# Shaping a nanobody against a mycobacterial MarR-type protein

The starting design was a nanobody (VHH) modelled against an HTH MarR-type domain-containing protein from Mycobacterium.

Target sequence: MGFLLAQLGHHAASLFAEQMATIELSLTQAGILRAIAAMPGSSQHALGAYLGVLPGRLVAHVDELEERGYVERRRNPGDRRLHALYLTDAGKKLMRKLSGLTRQHETQFTAGLAPEECGALRDLLVTVARHRGLRPHAHNGYGAPHVAIAAG

Starting nanobody: QVQLVESGGGLVQAGGSLRLSCAVSGRISLVDIVGWFRQAPGKEREFVAGIYWETGSTYVADSAKGRFTISRDNAKNSVYLQMDSLKPEDTALYYCAAGNLFWSPLGDEEGDYHYWGQGTQVTVSS

A model of the two together, with the target as the first chain:
């Protein structure tokens, strides 16, 4: 099972990355946008810890997403050196486009399965992922996404 | 296998309030988001409000902002939709739905949800 999961994971990530390129997003940036959506008002430090992304890489990605109008920084009232991160209206529209691409990717990737089999597979994968402490927005392509958080 | 059961619907006068409940049971570990959708007669089902299970963050549709509040009771595995200042256009069948967020970005579209309740009717009279 382990080799098959690794092969499927790499293949799925490669196909999805091709789709993300059509909207000029990397897998890392898609993960950042999803994490901001799930934790609006998070600092860059909290976001980096959640995603397992190195601080320098995270700053560059957030700067780019803000420049493109998808993310905004608001001043944190409790700590002026910390900014709270939020999706803009444009960022929310981009995330809906991502949702459509995600559904297309899933459909293409699982085309050999009946709908009920897709549902069962999703549920089993979520069960294993939660047992392993994986976060929904993290990928192996980010280095050590959840390991630093789970290893505690 | 996640089961969702809505309750708390009914008839209410315009300007009134209702609180909808959604009891979530089965394999709760499969649930990352819970949302409310509604469908008025002859219209498409639309998103109303949602909550991220892990973070407690909420989304509320523009039509419901300032009037509807979604919340969760962890002890009861229940999600609530508090609806205040109800209008006749809020009349609809209200559905509770649950999903996981493996690549789902916002949780504000039907395709983000994998389990659905049977719905509870809300009728707002003038």
């Amino acid at each position: 099972m382990g080799f098959l999961l690794a092969q499927l994971g790499h293949h799925a990530a490669s196909l999805f990355a091709e789709q993300m390129a059509t909207i000029e997003l990397s897998l890392t940036q898609a993960g950042i946008l999803r994490a901001i959506a799930a934790m609006p008002g998070s600092s860059q430090h909290a976001l980096g810890a959640y995603l397992g992304v190195l601080p320098g890489r995270l700053v560059a990605h957030v700067d780019e997403l803000e420049e493109r109008g998808y993310v905004e920084r608001r001043r944190n009232p409790g700590d002026r050196r910390l900014h709270a991160l939020y999706l803009t209206d444009a960022g929310k529209k981009l995330m809906r486009k991502l949702s459509g691409l995600t559904r297309q990717h899933e459909t293409q990737f699982t085309a050999g399965l009946a709908p009920e089999e897709c549902g069962a597979l999703r549920d089993l994968l979520v069960t294993v992922a939660r047992h392993r402490g994986l976060r929904p927005h993290a990928h192996n392509g980010y280095g050590a996404p959840h390991v630093a958080i789970a290893a505690g | 296998q996640v089961q969702l059961v809505e309750s708390g619907g009914g008839l209410v006068q315009a300007g009134g309030s209702l609180r909808l409940s959604c009891a979530v049971s089965g394999r709760i570990s499969l649930v990352d988001i819970v949302g409310w959708f509604r469908q008025a007669p002859g219209k498409e089902r639309e998103f109303v409000a949602g909550i991220y299970w892990e973070t407690g963050s909420t989304y509320v549709a523009d039509s419901a902002k300032g009037r509807f509040t979604i919340s969760r009771d962890n002890a009861k595995n229940s999600v609530y939709l508090q609806m205040d200042s109800l209008k006749p256009e809020d009349t609809a069948l209200y559905y509770c739905a649950a999903g996981n967020l493996f690549w789902s970005p916002l949780g504000d579209e039907e395709g983000d949800y994998h389990y659905w309740g049977q719905g509870t009717q809300v009728t707002v009279s003038s």

Numbering is sequential along each chain, without an antibody scheme. The binder's CDR1 lay against target D123, V126, T127 and R130, and CDR2 against target A37 to P40. CDR3 reached target R34, the helix spanning K92 to R103, R122 to V126, and the loop around P136. All structures and binding outcomes here were computed, and none was measured.

## 1. W103G/P105G

In CDR3, binder W103 rested against target T102 and H139, and binder P105 against target M95 and S99. Replacing both with glycine was predicted to be beneficial, and this candidate became the current lead.

Both glycines formed backbone hydrogen bonds to target R34, while binder F102 gained contact with target R130. Shedding a bulky side chain and a rigid ring may have let the loop settle closer.

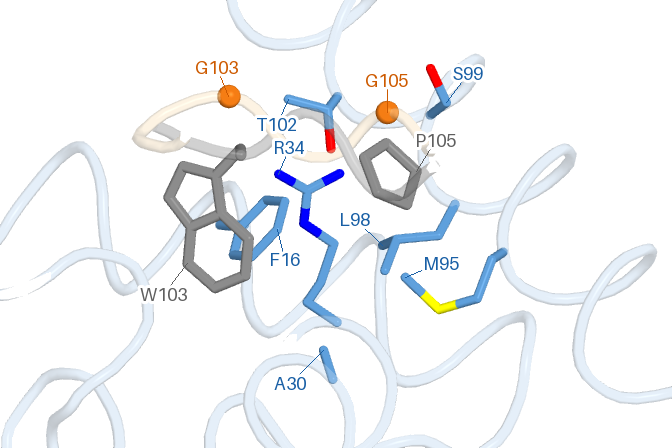
W103G/P105G near target R34, M95 and T102, with old side chains gray, new ones orange and target residues blue. Only one of the repeated predictions is pictured each time, with dashes for its possible hydrogen bonds; some don't hold up in repeat predictions, and the text doesn't count them.

## 2. Y52F/F102W

Binder Y52, in CDR2, touched target A38, while binder F102 lay against target V126, A129, R130, R135 and P136. Predicted binding improved, and both mutations were carried forward.

F52 kept the same contact. W102 exchanged target R130 for L134, so its larger ring plausibly covered this mostly nonpolar helix-and-loop patch better.

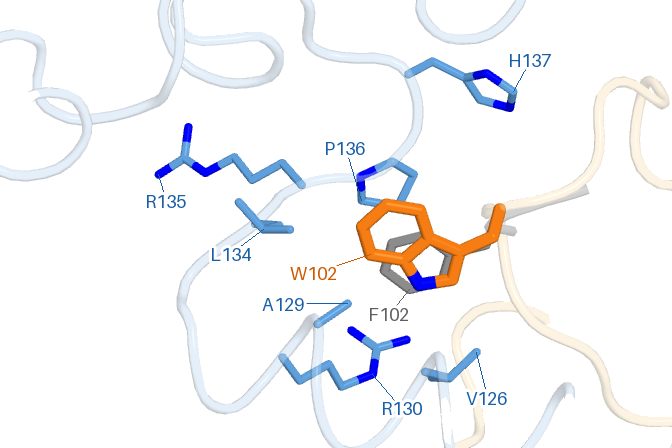
F102W beside target V126, A129, L134, R135 and P136.

## 3. S104N/L106Y

Binder S104 hydrogen-bonded to target T102 and, through its backbone, R34. Binder L106 nestled against target K92, M95 and R96. The candidate ranked worse than the current lead.

N104 only grazed the target, Y106 retained just M95, and backbone bonds to target R34 and H137 disappeared. Either replacement could have unseated the loop.

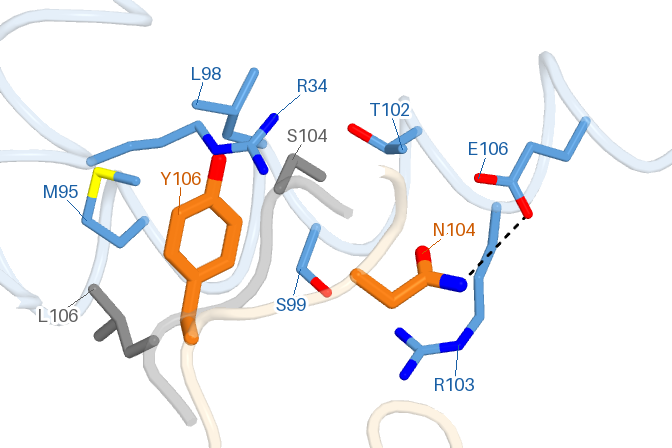
S104N/L106Y near target R34, M95, S99 and T102.

## 4. D108Y/G111A

Binder D108 formed a salt bridge with target R96, and binder G111 brushed target R103. These mutations were predicted to be deleterious.

Y108 found no stable partner, and A111 remained peripheral. Despite some new contacts elsewhere, backbone bonds to target H137 were lost. Removing the negative charge beside an arginine was a likely cost.

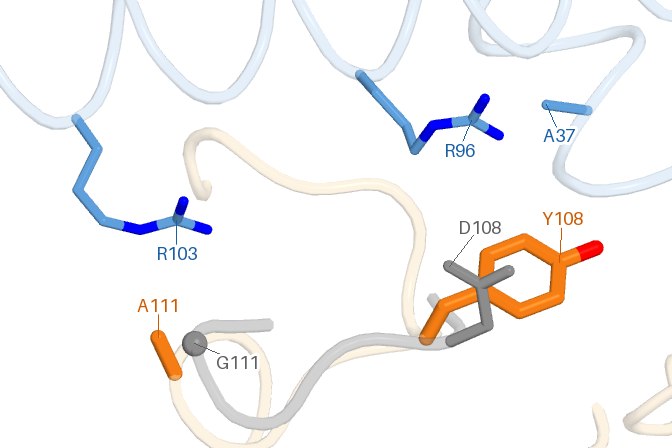
D108Y/G111A with target A37, R96 and R103.

## 5. L106F/Y115A

This candidate changed binder L106, on target K92, M95 and R96, and binder Y115, which hydrogen-bonded to target D123. Predicted binding was sharply reduced.

F106 kept M95 but shifted toward target R34 and A37, while A115 made no lasting contact. Disturbing two separate anchors may explain the size of the drop.

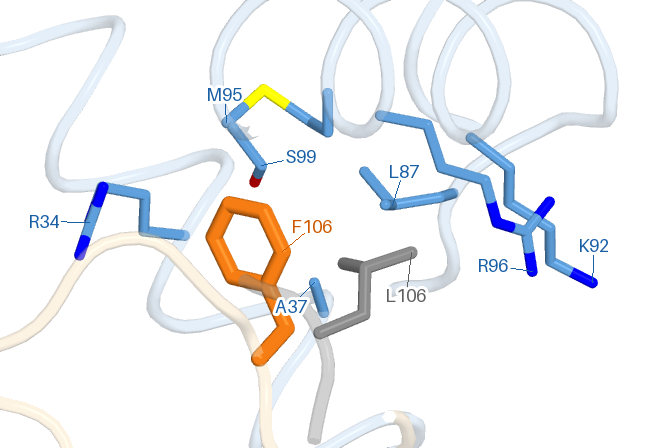
L106F among target R34, A37, K92, M95 and R96.

## 6. G103S/G105S

Both binder glycines made backbone bonds to target R34, and G103 also to target H137. Serine at both positions was predicted to be roughly neutral, and the current lead stayed.

S103 lost its bonds, but S105 bonded to the backbone of target M95, and the binder's W102 backbone engaged target R34. The loop apparently accommodated small side chains by rearranging its hydrogen bonds.

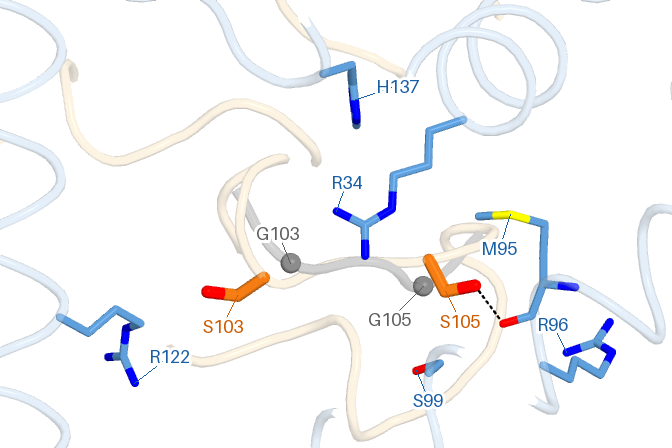
G103S/G105S near target R34, M95, R122 and H137.

## 7. F52Y/Y115I

Binder F52 lay on target A38, and binder Y115 bonded to target D123. With tyrosine and isoleucine in their places, the design ranked worse.

Y52 preserved its contact, whereas I115 had no steady partner. Isoleucine has no hydroxyl to offer an aspartate, making that mutation the likelier cause.

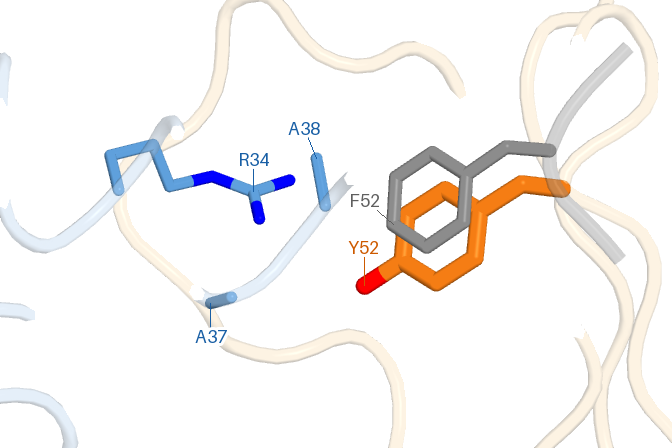
F52Y beside target R34, A37 and A38.

## 8. S29Q/W102I

The backbone of binder S29, in CDR1, bonded to target R130, while binder W102 covered target V126, A129 and L134 to P136. The pair was predicted to be deleterious.

Q29 kept the backbone bond, but I102 reached only V126 and P136. Neighboring binder L101 lost its hold on target R34, P136 and H137. A broad ring probably both filled this patch and steadied the loop.

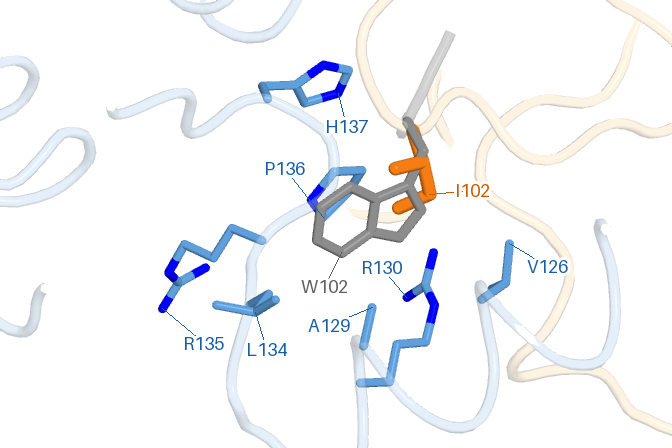
W102I against target V126, A129, L134, R135 and P136.

## 9. N100K/S104Y

Binder N100 only skimmed target R122 and V126, and binder S104 bonded to target R34 and T102. Predicted binding was reduced.

K100 gained a salt bridge with target D123, and Y104 entered a hydrophobic pocket lined by target F16, A30, M95 and L98. However, binder L101 and G103 lost their backbone bonds to target H137. Those losses may have outweighed the gains, although neither mutation could be blamed alone.

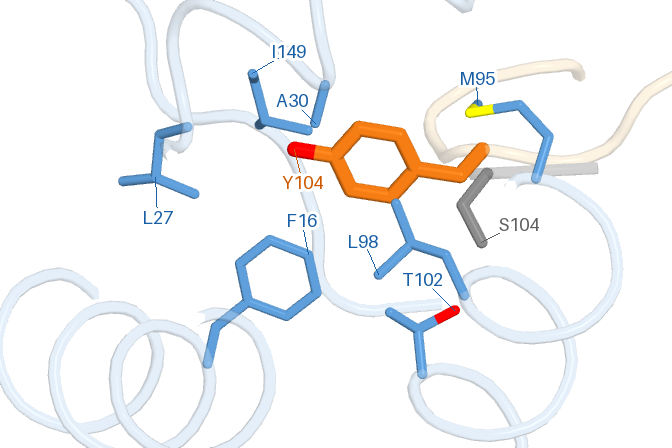
S104Y near target F16, A30, M95 and L98.

## 10. L30I/D32S

In CDR1, binder L30 touched target D123 and V126, and binder D32 formed a salt bridge with target R130. This candidate ranked below the current lead.

I30 kept both contacts, while S32 offered R130 only a hydrogen bond. Binder E54 took over the salt bridge, but binder L101 lost its contacts, suggesting that the replacement pairing came with a less favorable fit.

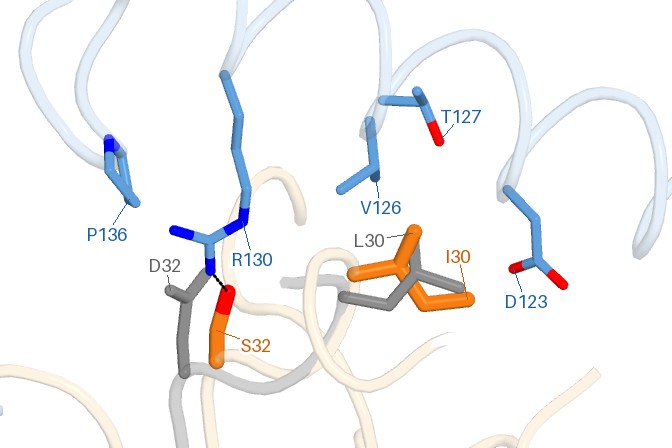
L30I/D32S beside target D123, V126 and R130.

## 11. L106E/H114K

Binder L106 sat against target K92, M95 and R96, and binder H114 against target R122. The mutations were predicted to be strongly deleterious.

No reliable pose emerged, so new contacts could not be assigned. On chemical grounds alone, glutamate would sacrifice nonpolar packing, and lysine would bring positive charge beside an arginine.

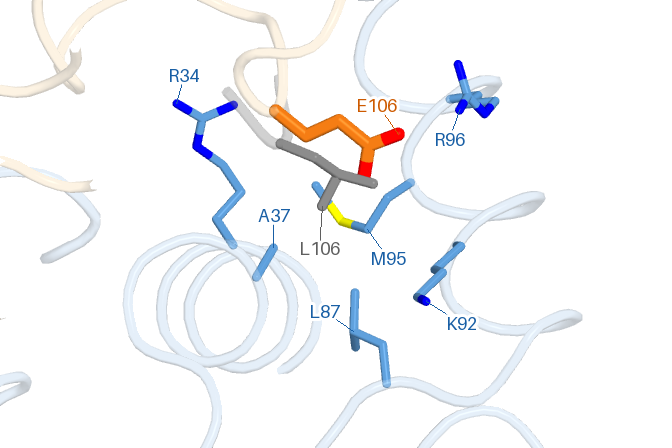
L106E, in an uncertain pose, near target K92, M95 and R96.

## 12. G103L/G105K

Larger side chains replaced the binder glycines whose backbones engaged target R34 and, for G103, H137. Predicted binding fell.

L103 touched target T102 and K105 touched target S99, but the glycines' bonds vanished, as did backbone bonds from binder L101 and S104. Unlike serine, these residues probably crowded the loop's approach.

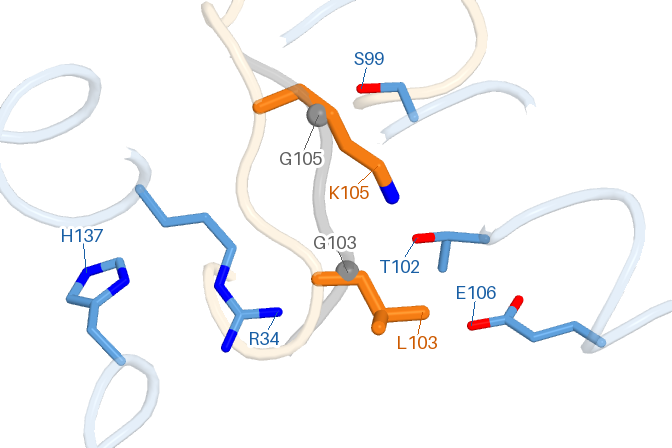
G103L/G105K near target R34, S99, T102 and H137.

## 13. F52Y/L106H

Binder F52 contacted target A38, and binder L106 contacted target K92, M95 and R96. The resulting candidate ranked worse.

Y52 again kept its contact. H106 moved to target A37, and loop backbone bonds to target R34 and H137 were lost. Leucine seemed to suit methionine and the aliphatic stems of lysine and arginine better than a ring did.

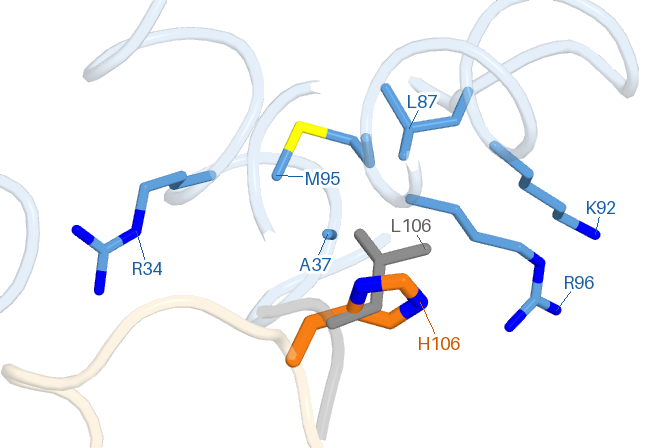
L106H among target A37, K92, M95 and R96.

## 14. E54A/S104W

Binder E54, in CDR2, had no consistent target contact, while binder S104 bonded to target R34 and T102. Predicted binding improved, making this candidate the current lead.

A54 also stayed clear of the target. W104 filled the pocket at target F16, A30 and L98, additionally touching G31, R34, S99, T102 and H137. Unlike in the Y104 candidate, the backbone bonds to target H137 survived, and binder W102 added another. Filling the pocket without displacing the loop probably explained the gain, though E54A may have contributed.

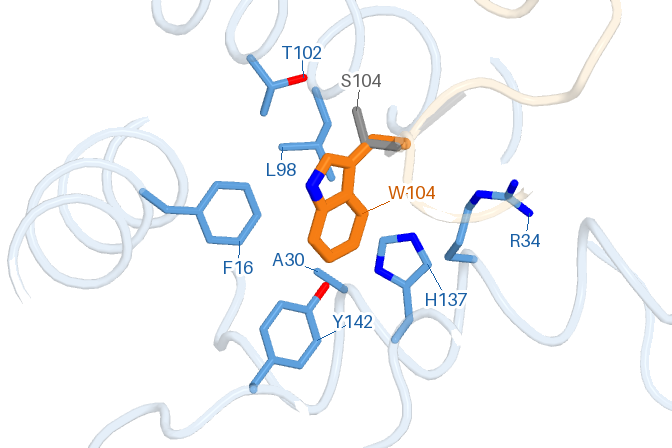
S104W among target F16, A30, R34, L98, T102 and H137.

## 15. F52Y/D108E

Binder F52 rested on target A38, and binder D108 paired with target R96. Predicted binding was essentially unchanged, so neither mutation was retained.

Y52 kept the packing and E108 kept the salt bridge. Position 52 apparently tolerated either ring, and position 108 either acid.

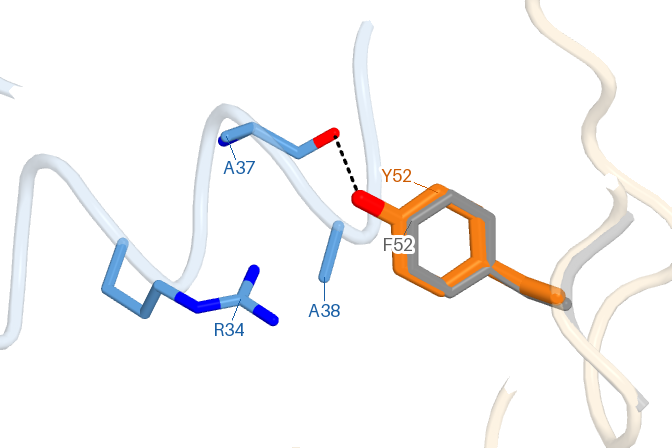
F52Y next to target R34, A37 and A38.

## The final design

Candidate 14 was best overall, carrying Y52F/E54A/F102W/W103G/S104W/P105G. It ranked far better than the starting design, with moderate confidence in its predicted interface.

Final nanobody: QVQLVESGGGLVQAGGSLRLSCAVSGRISLVDIVGWFRQAPGKEREFVAGIFWATGSTYVADSAKGRFTISRDNAKNSVYLQMDSLKPEDTALYYCAAGNLWGWGLGDEEGDYHYWGQGTQVTVSS

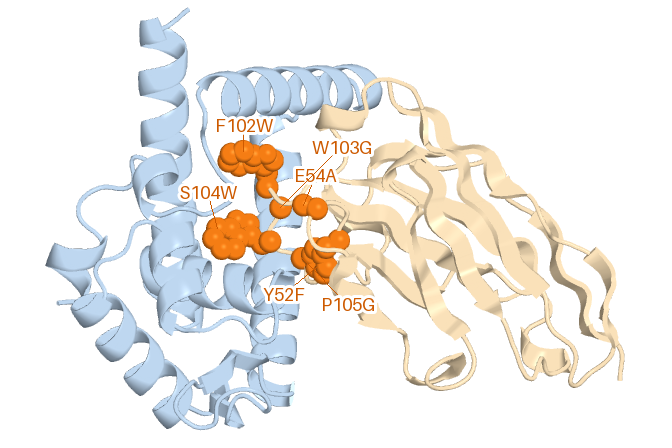
The final complex, with the target pale blue, the binder pale orange and side chains differing from the start as orange spheres.

## What the target favors

Because mutations came in pairs, individual preferences remain inferences. The predictions favor a CDR3 with tryptophan at binder 102, covering target V126, A129 and L134 to P136, and at binder 104, filling the pocket at target F16, A30 and L98. Small residues at binder 103 and 105 suit a close backbone approach to target R34 and H137, while leucine at binder 106 suits target K92, M95 and R96.

Around this core, the predictions favor acids at binder 32 and 108, facing target R130 and R96, and tyrosine at binder 115, facing target D123. Binder E109 and D112 paired with target R103 but were never varied. They disfavor bulk at binder 103 and 105, rings or an acid at 106, a smaller side chain at 102, and new contacts gained at the expense of the loop's backbone hydrogen bonds.